# Design review: a minibinder against a CoA-binding protein

The target is a CoA-binding protein from Eubacteriales, and the sequence used may be only one domain of it.

Target sequence: MLEEMMLKEKVWAVVGANQNQEKYGNMIYHKLKRKGYDTYAVNARYDTVDGDPCYPDLSSVPAKIRVVNLVVNPRIGKGFIEEAARLGIPYVWFQPGTYSDELGELAEQLGLQVVQACVLVATR

The binder is a 65-residue helical minibinder.

Starting binder sequence: MTEKEREEKRKKAFRRMIRMLEEDFGIELSEEQKEKLYKEFLKEAKKIDADEAVEITLAEYLSRN

Modelled complex:
């Protein structure tokens, strides 16, 4: 099961991690950290998220990312899908509201494996 | 924590959930939809911490919509 395979990977990037604790991106970032994933915040708007480093792109993350968790609208997500493919990252996880048919086709063309799911559900 | 304090925490947590749906997902809920969602939220919030109930209720809502 592809979803289960992704959940076994340890190194995740949360694209759209947010400083504002009332935002979905903050909730997702902290959920993954609480569940023991080696989780990196990616958002060009911030230098930190709750005192942790926040990186402007995937290439700046000082770890070999296995799963890109997208918490951004499809227009912003496109560039990250392209970057993930260039870096050889195998998995993209689309949170609710982040998927489009265009992005699914792009990810398939680039050889990325994708799921549409919510980590809040998957890691209960 | 008193029952009144628990109730206030639940209402505050639910308002945050509604703001998140509106601001992060662009979802506008009718009063009827909010009442239904509140009942679902409350079922969890009577058993567990209100902030944890938000995570569960939000996740279930997003999974079916």
């Amino acid at each position: 099961m592809l979803e289960e395979m992704m959940l076994k990977e340890k190194v995740w990037a949360v694209v759209g991690a947010n400083q504002n604790q009332e935002k979905y991106g903050n909730m997702i970032y902290h959920k993954l950290k609480r569940k023991g994933y080696d989780t990196y915040a990616v958002n060009a708007r911030y230098d930190t998220v709750d005192g942790d480093p926040c990186y402007p792109d995937l290439s700046s993350v000082p770890a070999k990312i296995r799963v890109v968790n997208l918490v951004v609208n499809p227009r912003i997500g496109k560039g990250f899908i392209e970057e993930a493919a260039r870096l050889g990252i195998p998995y993209v996880w689309f949170q609710p509201g982040t998927y489009s048919d265009e992005l699914g086709e792009l990810a398939e063309q680039l050889g990325l494996q994708v799921v549409q799911a919510c980590v809040l559900v998957a890691t209960r | 924590m008193t029952e009144k304090e628990r109730e206030e925490k639940r209402k505050k947590a639910f308002r945050r959930m509604i703001r998140m749906l509106e601001e992060d997902f662009g979802i506008e809920l009718s009063e009827e939809q909010k009442e239904k969602l509140y009942k679902e939220f409350l079922k969890e919030a009577k058993k567990i911490d209100a902030d944890e109930a938000v995570e569960i209720t939000l996740a279930e809502y997003l999974s079916r919509n």

The site combines target helix residues Y24, M27, K31, R34, L120 and V121 with loop residues E22, K23, P96, A117, C118 and R124. It offers a greasy, partly aromatic surface with several positive charges around it and one negative charge at E22.

In the starting model, binder helix 1 placed M20 and F25 against the target's Y24 region, while R19 paired with target E22 and E23 and D24 with target K23. On binder helix 3, L58 and L62 packed on target Y24, A59 on target L120, and E55 and E60 made salt bridges to target K31, R34 and R124.

Structures and outcomes alike were computed, not measured: each interface was generated by a model, and its effect on binding was predicted by scoring it.

## 1. M20W and L62V

Per the model, binding after M20W and L62V moved downward relative to the template, which was kept. In the template, M20 on helix 1 packed along target E22, K23, Y24 and M27, and L62 on helix 3 packed on target Y24 and P96. The double mutant gave no placement reliable enough to read contacts from. Tryptophan's bulk may have suited the M20 position poorly, but the smaller valine could equally have cost contact.

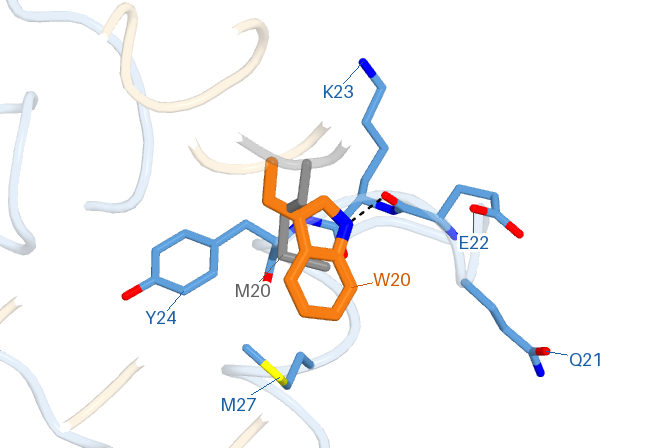
M20W near target Q21, E22, K23, Y24 and M27, with the old side chain gray, the new one orange and the target's residues blue. These views use one predicted model apiece and draw its polar contacts as dashes; a bond that most other predictions lack is treated as absent in the text.

## 2. E55D and S63A

With E55D and S63A in place, the binder was predicted to underperform the template, which stayed. E55 on helix 3 had packed on target M27 and paired with target K31 and R34; S63, further along, only grazed target V121. No dependable pose came back. Aspartate keeps the charge but is shorter, so a weaker reach to the two basic residues is a plausible reason, though S63A was not separated from it.

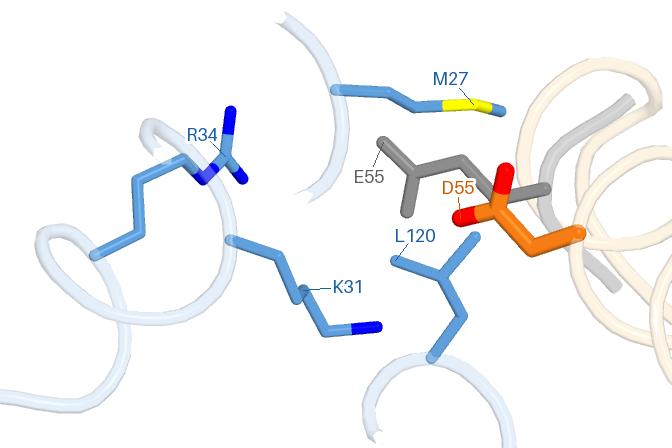
E55D beside target M27, K31, R34 and L120.

## 3. M20R and S63N

As for M20R and S63N, the binder ended up binding worse by prediction, and the template did not change. M20 had covered target K23, Y24 and M27 with an uncharged, flexible side chain. Arginine would bring a positive charge close to target K23, a likely source of repulsion. The mutant's own interface was too uncertain to confirm that, and S63N came along with it.

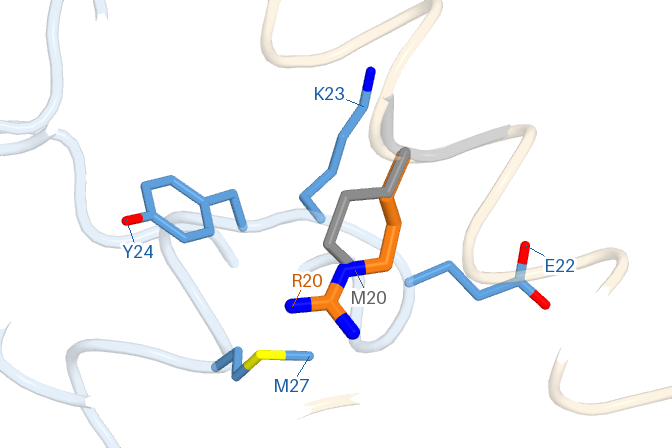
M20R laid onto the earlier design's pose, with target E22, K23, Y24 and M27.

## 4. M20K and A59L

Per the model, M20K and A59L together moved binding downward, so the template carried on. M20K again set a positive charge near target K23. A59L enlarged a small helix 3 residue that packed on target L120. Either change could have hurt: one through charge, the other through size. The model offered no trustworthy arrangement to decide between them.

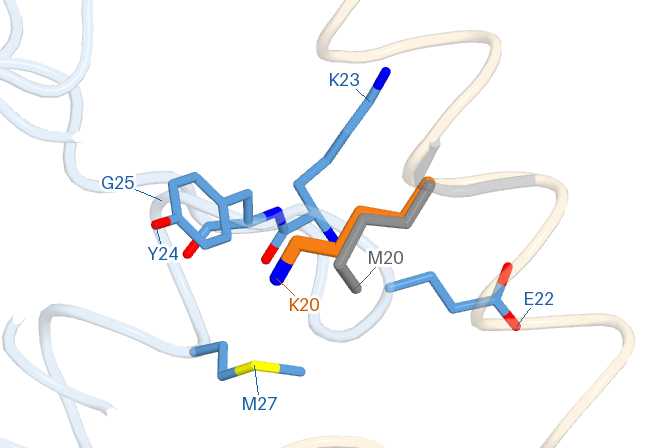
M20K laid onto the earlier design's pose, with target E22, K23, Y24, G25 and M27.

## 5. R19L and L58W

With R19L and L58W in place, the binder was predicted to underperform the template, which was retained. R19 on helix 1 had formed a salt bridge with target E22, and leucine cannot replace that charge pairing. L58 on helix 3 had packed on target Y24 and M27, where tryptophan is much larger. The new contacts could not be read with confidence, and the two effects remain entangled.

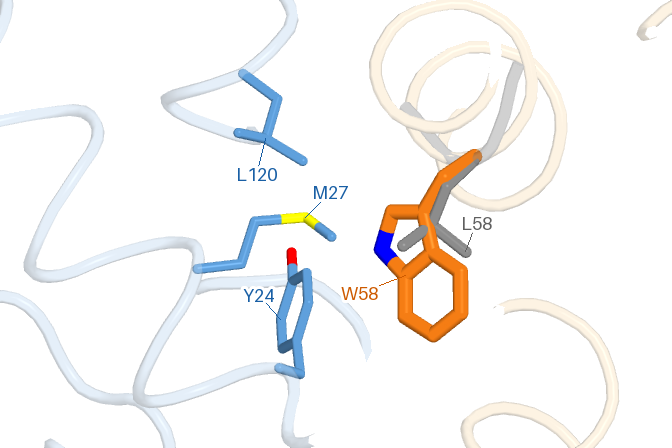
L58W laid onto the earlier design's pose, with target Y24, M27 and L120.

## 6. E55R

As for E55R, the binder ended up binding worse in the prediction, leaving the template as it was. This mutation stood alone, so the loss belongs to it. E55 had paired with target K31 and R34; arginine reverses the charge and would probably repel both. The model found no settled pose for the variant.

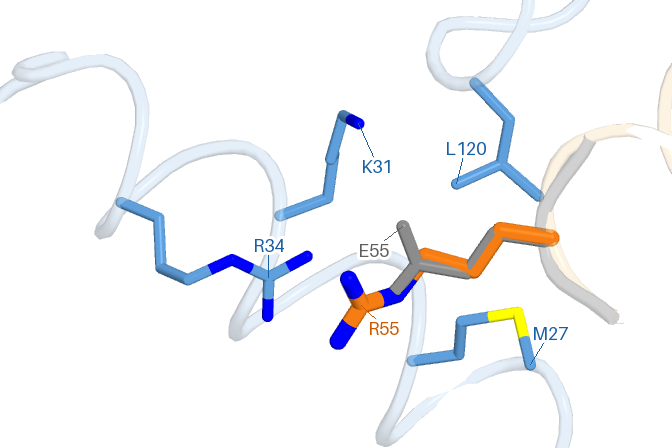
E55R laid onto the earlier design's pose, with target M27, K31, R34 and L120.

## 7. D24E and S63E

Per the model, binding after D24E and S63E moved upward relative to the template, and the pair became the new template. On helix 1, E24 still packed on target K23 and Y24 and kept the hydrogen bond to the backbone of target Y24, but lost D24's salt bridge with target K23. On helix 3, E63 now packed on target V121, which S63 had only brushed. The longer side chain at 63 may have helped through that added contact, but the pair was not split.

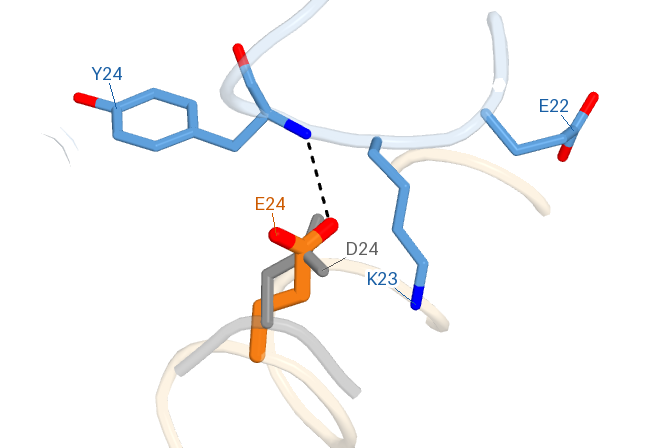
D24E beside target E22, K23 and Y24.

## 8. F25Q and L58H

With F25Q and L58H in place, the binder was predicted to fall far short of the template, which was kept. F25 on helix 1 had packed on target Y24 and P96, and L58 on target Y24 and M27. Both mutations put polar groups where greasy side chains had been, a likely cause of the large loss. With no reliable pose, their shares could not be told apart.

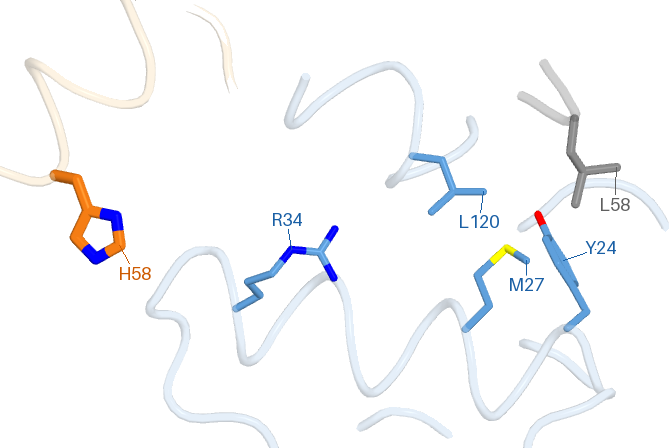
L58H laid onto the earlier design's pose, with target Y24, M27, R34 and L120.

## 9. A59R

As for A59R, the binder ended up binding far worse by prediction, and the template stood. A59 packed on target L120 and V121 in the middle of helix 3's contact face. Arginine is long and charged, probably a poor fit against those two hydrophobic residues. As a single mutation it carries the whole loss, although its own contacts could not be trusted.

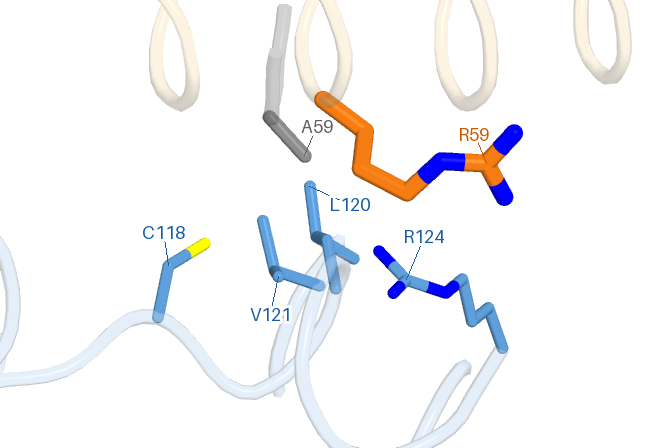
A59R near target C118, L120, V121 and R124.

## 10. E63D

Per the model, E63D moved binding neither up nor down, and the template kept its glutamate. Both E63 and D63 packed on target V121. The shared charge and preserved contact probably explain why shortening the side chain made so little difference here.

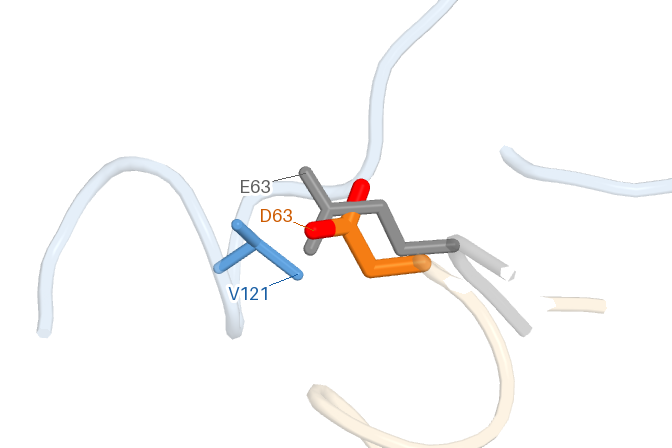
E63D against target V121.

## 11. R16H and L58W

With R16H and L58W in place, the binder was predicted to perform far worse than the template, which went forward unchanged. In that template, R16 at the near end of helix 1 packed on target E22 and hydrogen-bonded to the backbone of target Q21. L58 still packed on target Y24 and M27. The bulk of tryptophan at 58 is a reasonable suspect, as it was when paired with R19L, but neither pairing isolated it.

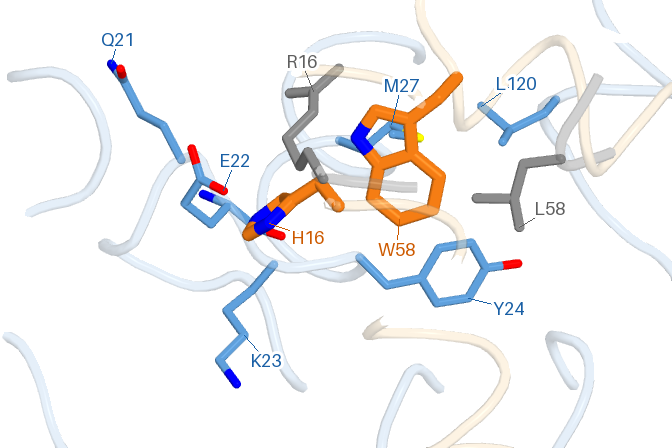
R16H and L58W laid onto the earlier design's pose, with target Q21, E22, K23, Y24, M27 and L120.

## 12. R16Y and E24P

As for R16Y and E24P, the binder ended up binding far worse in the prediction, and the template was not replaced. E24 had packed on target K23 and Y24 and hydrogen-bonded to the latter's backbone. Proline has no side chain able to make that bond and tends to disrupt helices, so it is the likelier culprit. R16Y also changed the contact with target E22, and no firm pose emerged.

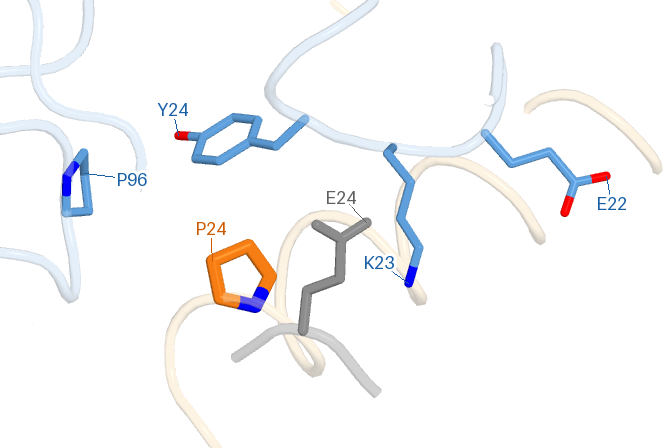
E24P near target E22, K23, Y24 and P96.

## 13. I56V and A59L

Per the model, I56V and A59L moved binding sharply downward, so the template held. I56 only skimmed target R124, whereas A59 packed on target L120 and V121. Leucine's extra size at 59 may have been the larger problem, in keeping with the loss from A59R. The pairing leaves that unproven, and the modelled interface was not dependable.

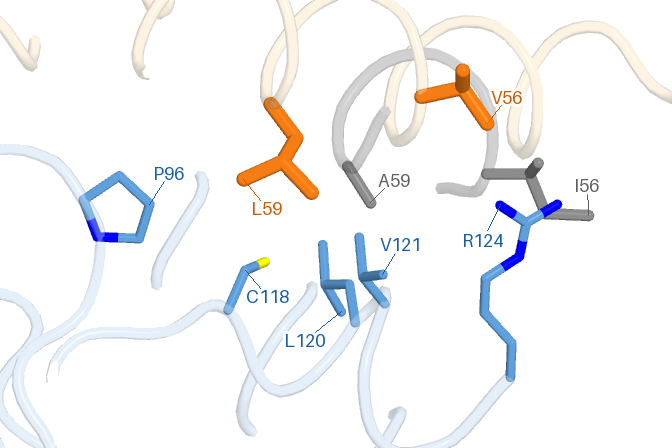
A59L and I56V near target P96, C118, L120, V121 and R124.

## 14. R16I

With R16I in place, the binder was predicted to outperform the template and became the new one. I16 still packed on target E22 but gave up R16's hydrogen bond to the backbone of target Q21. The listed contacts therefore do not explain the gain. What the single mutation does show is that, in this model, a positive charge at 16 was not needed.

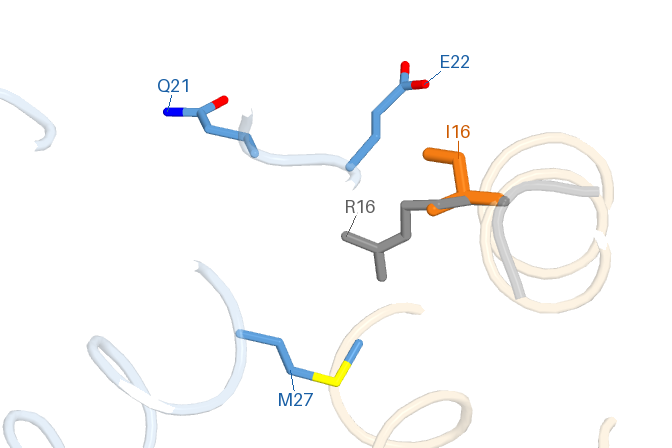
R16I beside target Q21, E22 and M27.

## 15. E55Q and E63D

As for E55Q and E63D, the binder ended up binding far worse by prediction, and the template remained. Q55 still packed on target M27 and hydrogen-bonded to target R34, but the salt bridges to target K31 and R34 were gone. D63 kept its packing on target V121. Since E63D alone had been nearly neutral in an earlier template, the lost charge at 55 is the likelier reason.

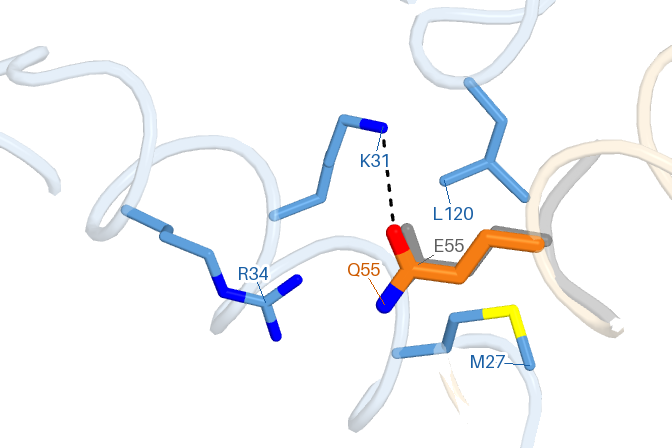
E55Q beside target M27, K31, R34 and L120.

## 16. F25Q

Per the model, F25Q moved binding sharply downward, and the template was kept. This time the mutation was alone. F25 had packed on target Y24 and P96; glutamine is polar and lacks the aromatic ring, which probably made it a poor substitute. The mutant had no pose worth interpreting.

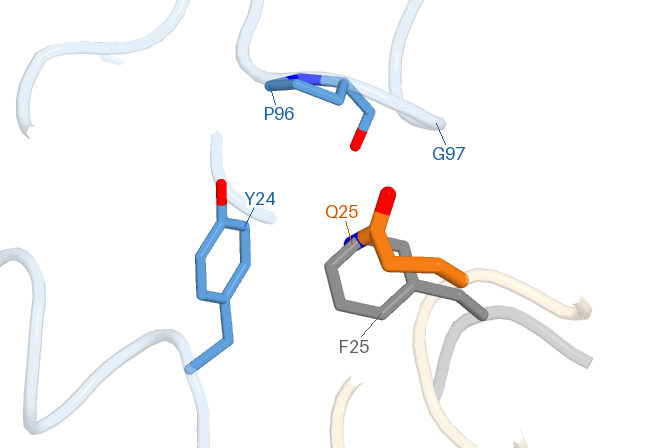
F25Q near target Y24, P96 and G97.

## 17. I16Q and E24D

With I16Q and E24D in place, the binder was predicted to underperform the template, which carried on. Q16 still packed on target E22. D24 regained the salt bridge with target K23 and kept the hydrogen bond to the backbone of target Y24, while binder E23 also paired with target K23. More charge pairing thus came with weaker predicted binding, and the contacts do not say why.

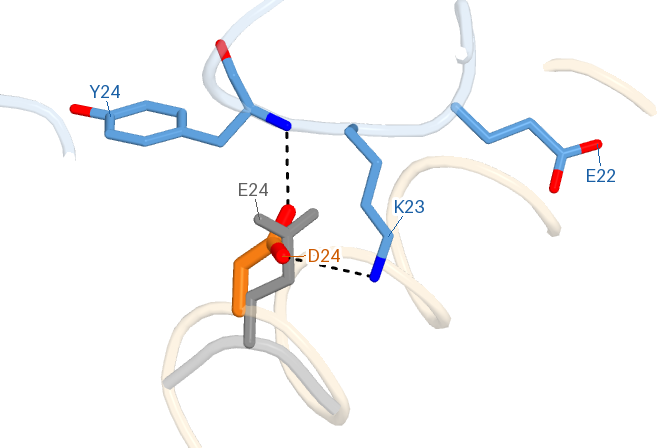
E24D beside target E22, K23 and Y24.

## 18. D51K and A59G

As for D51K and A59G, the binder ended up binding far better in the prediction, and both mutations entered the template. Residue 51 on helix 3 had no steady target contact before or after. G59 only lightly touched target C118, L120 and V121, less than A59 had. Meanwhile E63 gained packing on target C118 and a hydrogen bond to its backbone, E23 paired with target K23, and F25 lost its packing on target P96. Glycine's small size may have allowed a better fit, but D51K was never tested separately.

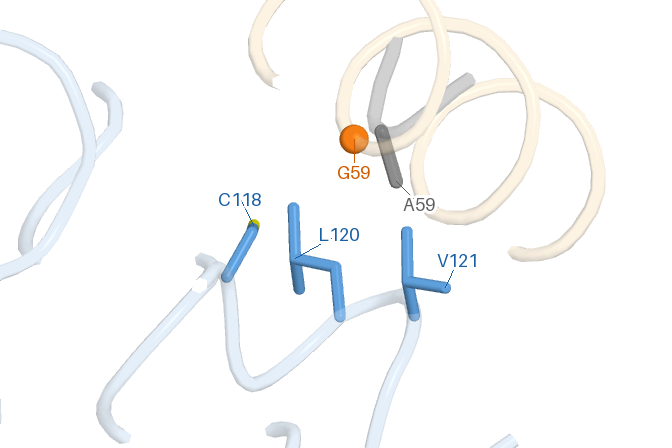
A59G near target C118, L120 and V121.

## 19. L58Q

Per the model, L58Q moved binding sharply downward, and the template stood. L58 had packed on target Y24 and M27. Glutamine is polar, likely a poor match for that greasy contact, and as a lone mutation it accounts for the loss. Its own pose was too uncertain to describe.

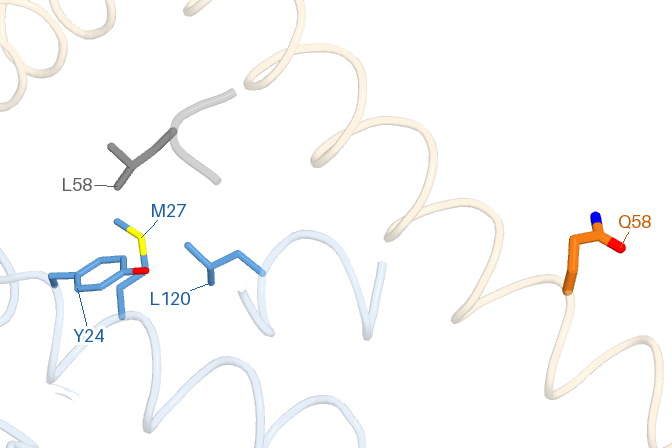
L58Q laid onto the earlier design's pose, with target Y24, M27 and L120.

## The final design

The best design overall was the template from step 18, carrying R16I, D24E, D51K, A59G and S63E. It was predicted to bind far better than the start, with a confidently modelled interface.

Final binder sequence: MTEKEREEKRKKAFRIMIRMLEEEFGIELSEEQKEKLYKEFLKEAKKIDAKEAVEITLGEYLERN

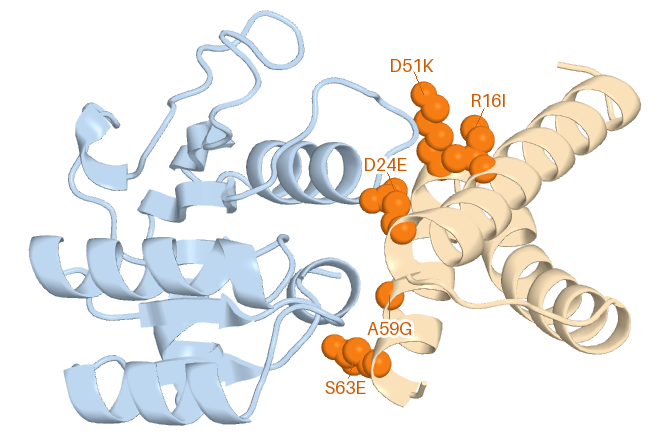
The whole final complex, target pale blue and binder pale orange, with side chains that differ from the start as orange spheres.

## What this target wants from a binder

The predictions favor a greasy core facing target Y24 and M27. F25 and L58 carry it most clearly: F25Q and L58Q each failed badly alone. M20 and L62 belong to the same surface, and no replacement tried at M20 helped, though each came with a companion.

Around that core, the predictions favor acidic side chains facing the target's basic residues. E55, opposite target K31 and R34, is the firmest case: reversing its charge hurt, and the shorter or neutral versions lost in pairs. E44 and E60 both paired with target R124 in the final model but were never varied. R19 suits target E22, although its one replacement was not isolated.

Position 59 is best kept small. Arginine failed alone, leucine failed in two pairs, and glycine appeared in a much improved pair. At 63, an acidic residue able to reach target V121 and C118 looks favorable, with glutamate and aspartate nearly equal when compared directly. At 16, isoleucine beat arginine for reasons the contacts leave open. At 24, glutamate sits in the best design, but its advantage over aspartate was never isolated.

The things to avoid are polar replacements at 25 and 58, positive charge at 55, and bulk at 59. A higher count of salt bridges is not a safe guide by itself, as step 17 showed.